Mutating a nanobody against a Tistrella effector binding domain

The nanobody covers a patch of beta strands and neighboring loops on a bacterial transcription activator effector binding domain-containing protein from Tistrella. Hydrophobic and charged side chains lie side by side there.

Target sequence: MTDIATPPPGFSRCRSGGFAVTGLAAIVSNDDPDAIGALWGRWFAERPLEGRPCAEAATFAVYDRYQGDHSAPFRLTIGRVLVPGLAVPDGLIRIDLAAADFLVLQTAGPQPAALAAGWARIWQTLPDRAFRADFDRWPDAEPDRADIHVELRA

Starting nanobody: EVQLVESGGGVVQPGGSLRLSCAASGFTLSDYSMYWYRQAAGIERELIAAIDSDGDKYYVDSVKGRFTISRDNSENTMYLQMNSLRAEDTGLYYCARLEVDSDDDGFFYGYSISWGQGTLVTVSS

Modelled complex:
Amino acid sequence: MTDIATPPPGFSRCRSGGFAVTGLAAIVSNDDPDAIGALWGRWFAERPLEGRPCAEAATFAVYDRYQGDHSAPFRLTIGRVLVPGLAVPDGLIRIDLAAADFLVLQTAGPQPAALAAGWARIWQTLPDRAFRADFDRWPDAEPDRADIHVELRA
Amino acid sequence: EVQLVESGGGVVQPGGSLRLSCAASGFTLSDYSMYWYRQAAGIERELIAAIDSDGDKYYVDSVKGRFTISRDNSENTMYLQMNSLRAEDTGLYYCARLEVDSDDDGFFYGYSISWGQGTLVTVSS
Repeated sequence: MTDIATPPPGFSRCRSGGFAVTGLAAIVSNDDPDAIGALWGRWFAERPLEGRPCAEAATFAVYDRYQGDHSAPFRLTIGRVLVPGLAVPDGLIRIDLAAADFLVLQTAGPQPAALAAGWARIWQTLPDRAFRADFDRWPDAEPDRADIHVELRA
Repeated sequence: EVQLVESGGGVVQPGGSLRLSCAASGFTLSDYSMYWYRQAAGIERELIAAIDSDGDKYYVDSVKGRFTISRDNSENTMYLQMNSLRAEDTGLYYCARLEVDSDDDGFFYGYSISWGQGTLVTVSS
């Protein structure tokens, strides 16, 4: 179990409060990057939450329902944190993320290469992860930045 | 202490109008995204209108064209003008402030909502 008080070099720790992400979801795997790209393509083309009030000025990519480690299928949800009380639009799902401890790795530079390098480092250096729910936070104001959040086992 | 106090509710006939007020204290209302919610009996609170710090407005389809959200920064007060009221508009109306919990490094900790006590609107059918 990774010690949250002494994070690995380049990581910070945080405790996230519970929140919900509403977005487009698909079952994908790292062995099929075209499926991941297709979901992102749908997100940008359909703009399914355009005009909806959001609680956070960021887009989230949530990884959950792992069927094993990072090499197995999982659910990817691309979405936003909506203001509570909005209905979930047809074709989207809402996922509730429980409060949890995370290691956070900021990535910056040309994307998606910077994010991919960050995840490759995580796969190599953090083999004992919770594999419950992880997410990337893409701030609206900083298009070259994405913050990887990896859930630690309790 | 953040406080939100709603007023202006009452009993009105279908087709009638009401203007709700939300007086804010403990913060500057125009610095935040502000919201009106309503709650019918046995149902969760639903968002009906929003105004952000830039003054941009949002309405759910069921009230669009009938309700107008606004604010008066000199009075630190938000309003909801409700026209063409229908029986299904009956409920408790709440104003709310949403605050995002994040730090300067961009870490997201979640959000919190401050609620008023509610003001009752009854539309007699």

All structures and binding effects here are computed, not measured. Numbering runs sequentially along each chain, not by an antibody scheme. Each variant adds one nanobody mutation to the parent sequence, the best design so far.

What happens to binding with Y111->L, which replaces a CDR3 tyrosine resting on target A55, V81 and P84? It is predicted to go down. The variant has no reliable placement on the target, perhaps because leucine cannot span the surface the ring covers.

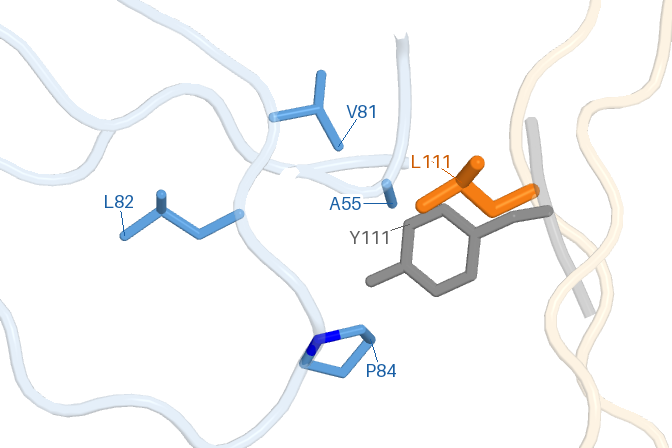
Y111->L near target A55, V81 and P84, with the old side chain gray, the new one orange and target residues blue. In every panel, a dashed line is a polar contact in that particular model; the text counts only contacts that most of the models share.

If Y111->H put a different ring against target A55, V81 and P84, would the nanobody lose grip? Yes, its predicted grip loosens. Its docking becomes uncertain, and the smaller, more polar histidine probably suits this nonpolar patch poorly.

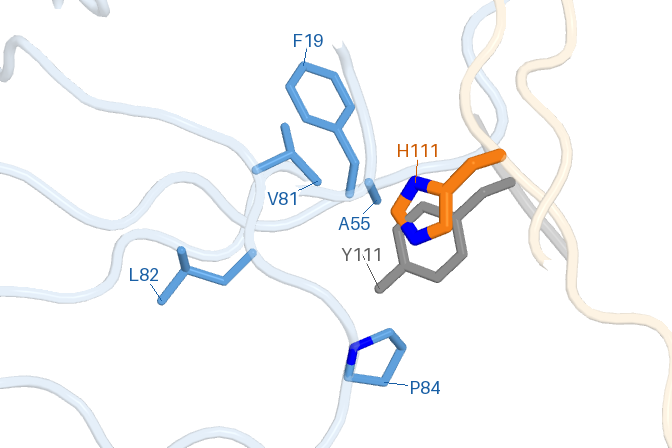
Y111->H near target F19, A55, V81 and P84.

Would F108->L, removing a CDR3 ring that touches target F19, E56 and F60, bind less well than the parent sequence? No, it is predicted to bind about as well. Leucine only grazes E56, and nanobody F107 leaves target S12, so these contacts seem dispensable at this stage. The parent sequence keeps F108.

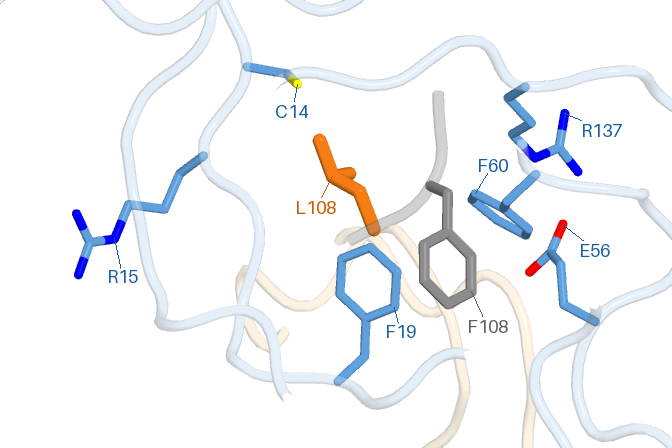
F108->L near target F19, E56, F60 and R137.

Would Y111->M, offering target A55, V81 and P84 a flexible chain in place of the ring, mature affinity? No, computed affinity erodes. No dependable binding arrangement emerges. With leucine and histidine also falling short, the patch appears to favor a large aromatic side chain.

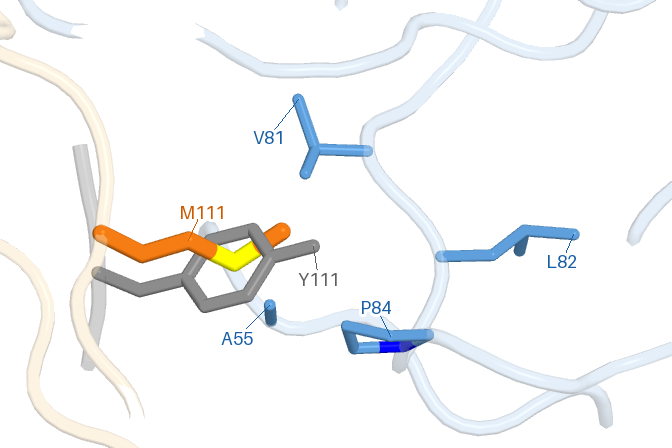
Y111->M beside target A55, V81 and P84.

What happens to binding when F107->V shrinks the CDR3 residue lying against target S12 and V104? It is expected to stay put. Valine meets target C14 and V104, so one small contact may substitute for another. The mutation is not carried forward.

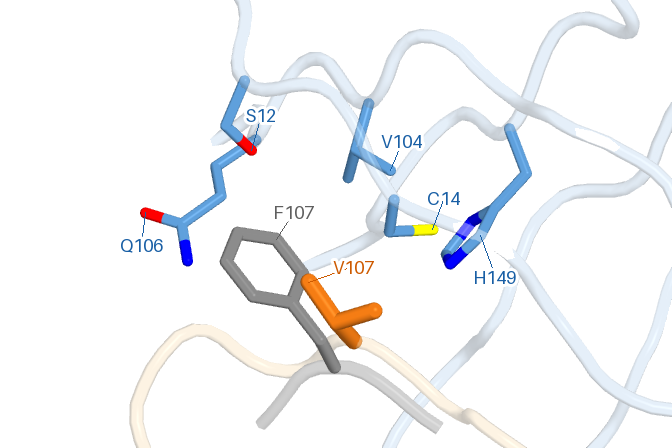
F107->V near target S12, C14 and V104.

If Y58->R replaced the CDR2 tyrosine covering target R52, P53 and L86, would the grip weaken? Yes, the modelled grip loosens. The complex is too uncertain to assign contacts, but a positive charge near target R52 is plausibly unfavorable, as is losing the ring.

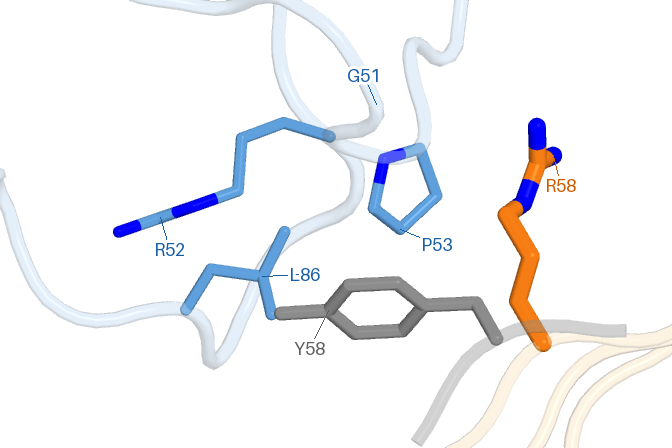
Y58->R near target R52, P53 and L86.

Would L98->K, changing a CDR3 leucine nestled against target A55 and V83, bind less well than the parent sequence? Yes, the prediction is weaker binding. There is no convincing docked structure, possibly because burying a charge against nonpolar side chains is costly.

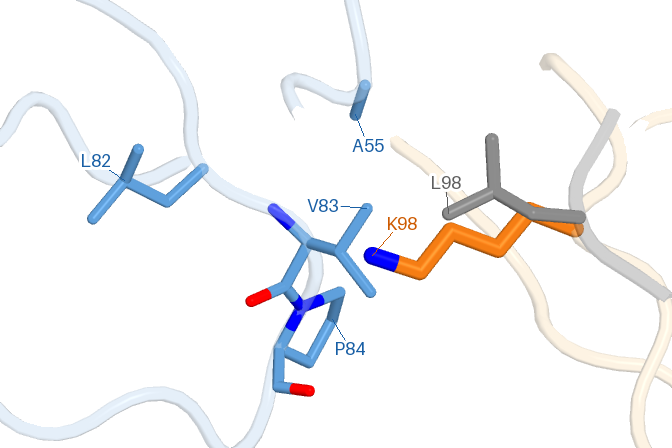
L98->K, laid onto the earlier design's pose, near target A55, V83 and P84.

Would Y109->T, at a CDR3 position whose backbone hydrogen-bonds to that of target G17, count as affinity maturation? Yes, predicted affinity rises greatly, and T109 enters the parent sequence. Threonine keeps that bond and adds a backbone hydrogen bond to target S16. Nanobody V100 now touches target E56, while nanobody F107 reaches target Q106 and D147. The small, beta-branched residue may help the whole loop settle against the strands.

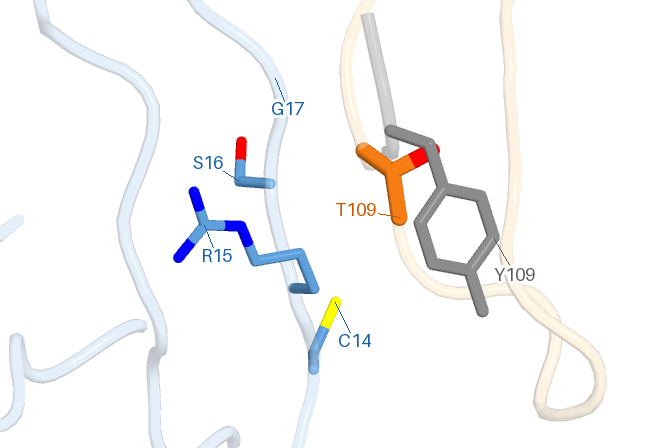
Y109->T beside target R15, S16 and G17.

What happens to binding with S102->Y, at a CDR3 serine with no lasting target contact? It is predicted to go up, and Y102 is carried forward. Tyrosine lies against target E56 and hydrogen-bonds to it, and nanobody F108 gains a backbone hydrogen bond to target S16. These gains apparently outweigh the contacts that nanobody L98, V100 and T109 lose with target V83, E56 and G17, respectively.

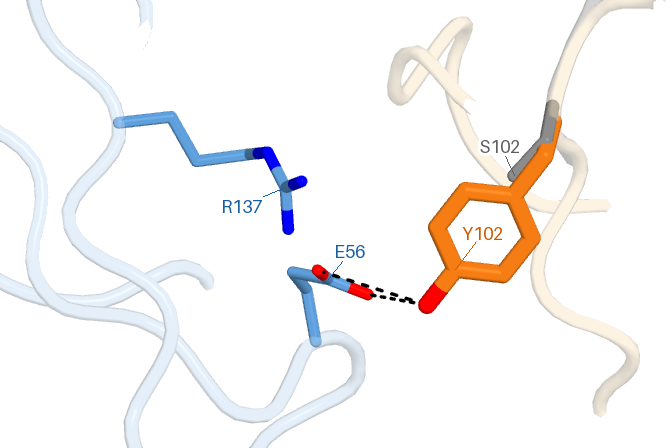
S102->Y near target E56 and R137.

If S53->R altered a CDR2 serine that makes no consistent contact, would the nanobody lose grip? No, its computed grip stays about the same. Arginine does not engage the target either, which probably explains the indifference, and serine stays.

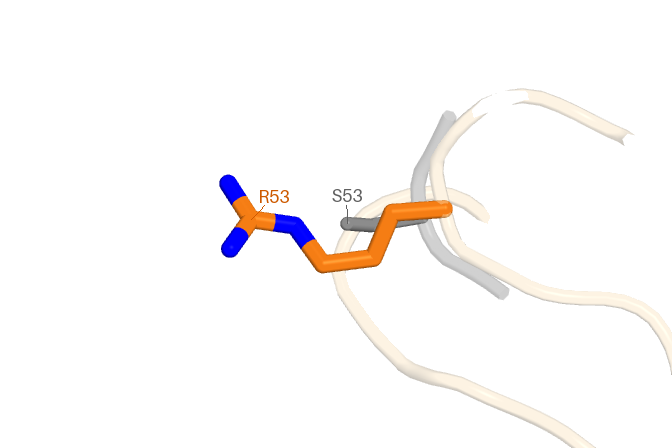
S53->R, with no target residue close enough to draw.

Would D31->S, removing a CDR1 charge with no regular partner on the target, bind less well than the parent sequence? No, modelled binding is similar. Serine also finds no partner, suggesting the position lies outside the interface. Nanobody D31 is retained.

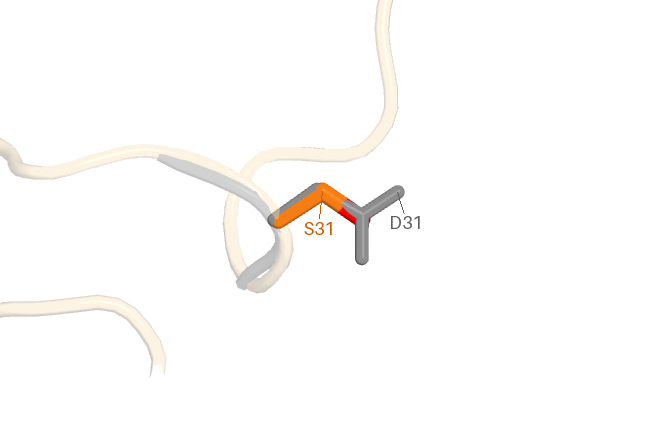
D31->S, with no target residue within drawing distance.

Would Y102->V, replacing the tyrosine that touches and hydrogen-bonds to target E56, mature affinity? No, predicted affinity falls. Valine, like the original serine, makes no sustained contact, so reaching E56 seems to take a longer side chain, perhaps with a polar tip.

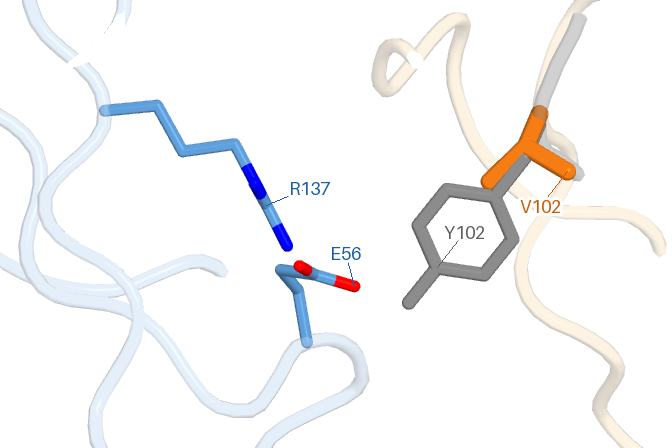
Y102->V near target E56 and R137.

Nanobody F108 now sits among target F19, E56, F60 and R137, with a backbone hydrogen bond to target S16. What happens to binding with F108->Y? It is predicted to drop sharply. Tyrosine keeps the same packing partners but lacks the S16 bond, while nanobody T109 regains its bond to target G17 and loses contact with target R15. These shifts hardly explain so large a drop; the added hydroxyl may fit badly in a partly hydrophobic pocket.

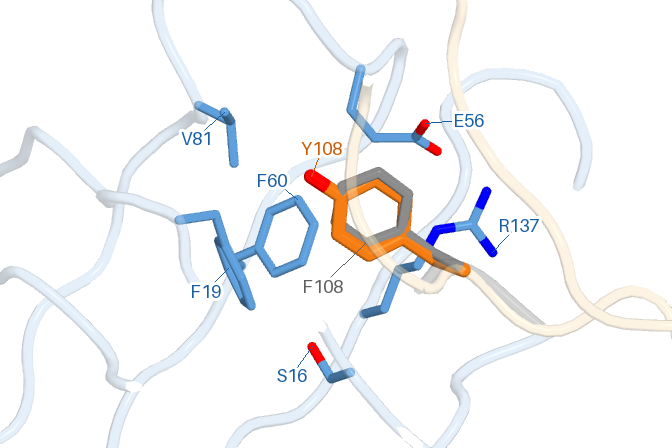
F108->Y among target F19, E56, F60 and R137.

If Y58->V shortened the side chain spanning target R52, P53 and L86, would the nanobody lose grip? Yes, its grip is expected to loosen. Valine reaches only P53. Elsewhere, nanobody V100 gains target E56 and nanobody T109 loses target R15. Together with the arginine result, this suggests the site prefers a broad, uncharged ring.

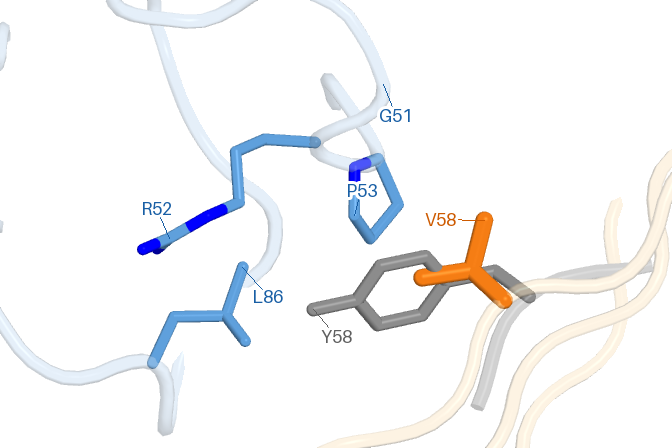
Y58->V beside target R52, P53 and L86.

Would F107->P, removing a ring that now touches target S12, V104, Q106 and D147, bind less well than the parent sequence? Yes, computed binding weakens. Proline retains only V104. Nanobody V100 and D103 pick up target E56 and C14, and the backbone bond to target S16 passes from nanobody F108 to T109. Since valine is tolerated in the starting design, proline may distort the loop, or the ring may matter more now.

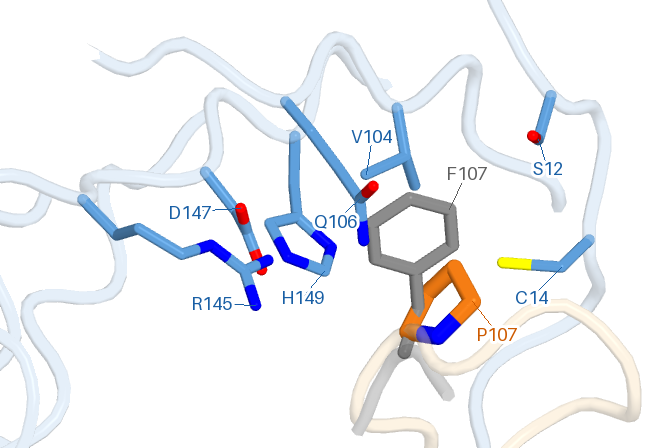
F107->P near target S12, V104, Q106 and D147.

Would F108->W, enlarging the ring held by target F19, E56, F60 and R137, be an affinity-maturing change? No, modelled affinity erodes. Tryptophan keeps those neighbors, adds target F135 and hydrogen-bonds to E56, but the backbone bond to target S16 disappears. Nanobody Y102 loses its own bond to E56, and nanobody T109 trades target R15 for G17. With leucine tolerated and tyrosine penalized, the pocket seems to resist extra bulk or polarity.

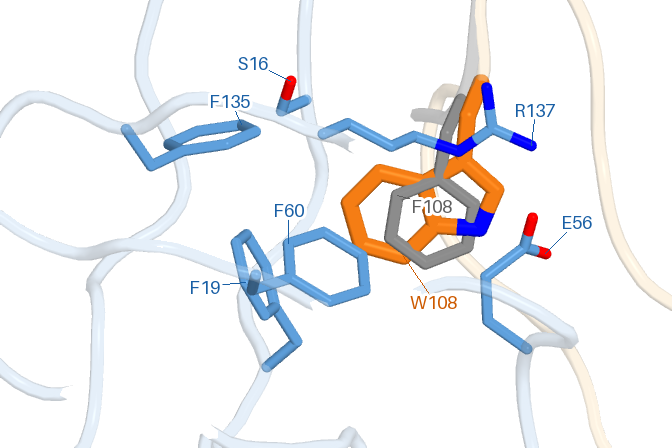
F108->W among target F19, E56, F60, F135 and R137.

What happens to binding when T109->H replaces the threonine now leaning on target R15? It is predicted to go down. Histidine still touches R15 and adds a hydrogen bond to its backbone, so the contacts do not explain the loss. Threonine's advantage over both histidine and tyrosine may lie in its compact shape.

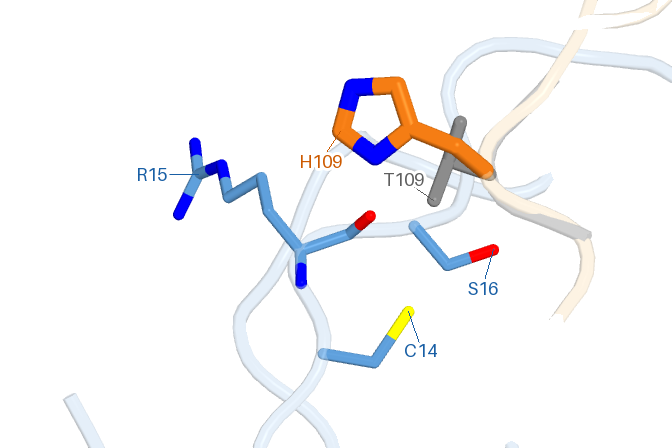
T109->H beside target C14, R15 and S16.

If V100->P replaced a CDR3 valine that only brushes target A55 and E56, would the nanobody lose grip? No, its predicted grip tightens greatly, and P100 is kept. Proline touches those residues just as lightly, but nanobody L98 gains target V83 and P84, while nanobody T109 loses target R15. Proline restricts the backbone and may hold CDR3 in a shape that fits the target.

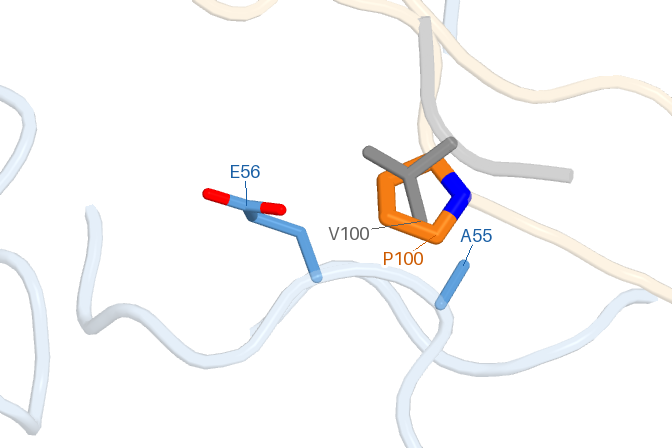
V100->P near target A55 and E56.

The best design overall combines Y109->T, S102->Y and V100->P. It has a confidently modelled interface and is predicted to bind far better than the starting nanobody.

Final nanobody: EVQLVESGGGVVQPGGSLRLSCAASGFTLSDYSMYWYRQAAGIERELIAAIDSDGDKYYVDSVKGRFTISRDNSENTMYLQMNSLRAEDTGLYYCARLEPDYDDDGFFTGYSISWGQGTLVTVSS

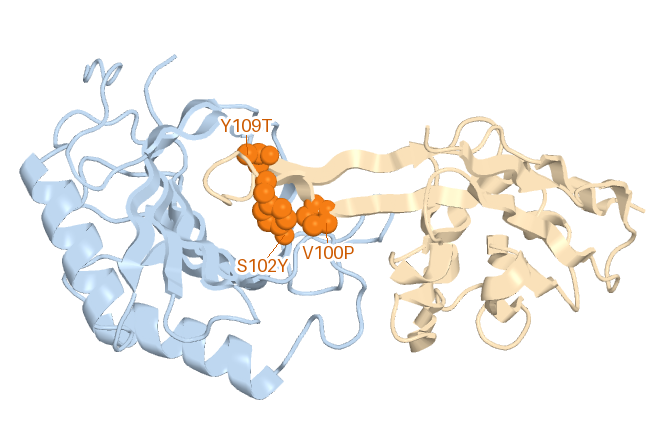
The final complex, with the target pale blue, the nanobody pale orange and side chains that differ from the start as orange spheres.

The predictions favor a binder that covers the target's loops with aromatic and hydrophobic side chains. Nanobody Y111 lies over target A55, V81 and P84, nanobody Y58 over target R52, P53 and L86, and nanobody L98 against target A55, V83 and P84. Nanobody Y35, Y37, L47 and I113 also contact the target's V83 to L86 stretch, though no variant tests them.

Elsewhere in CDR3, the predictions favor proline at 100, a tyrosine at 102 that reaches target E56, and compact threonine at 109 beside target G17. Positions 107 and 108 suit nonpolar residues, with phenylalanine retained at both and smaller replacements tolerated in the starting design. The changes to avoid are positive charge at 58 or 98, smaller side chains at 58, 102 or 111, proline at 107, rings at 109, and larger, more polar rings at 108, even when they add contacts.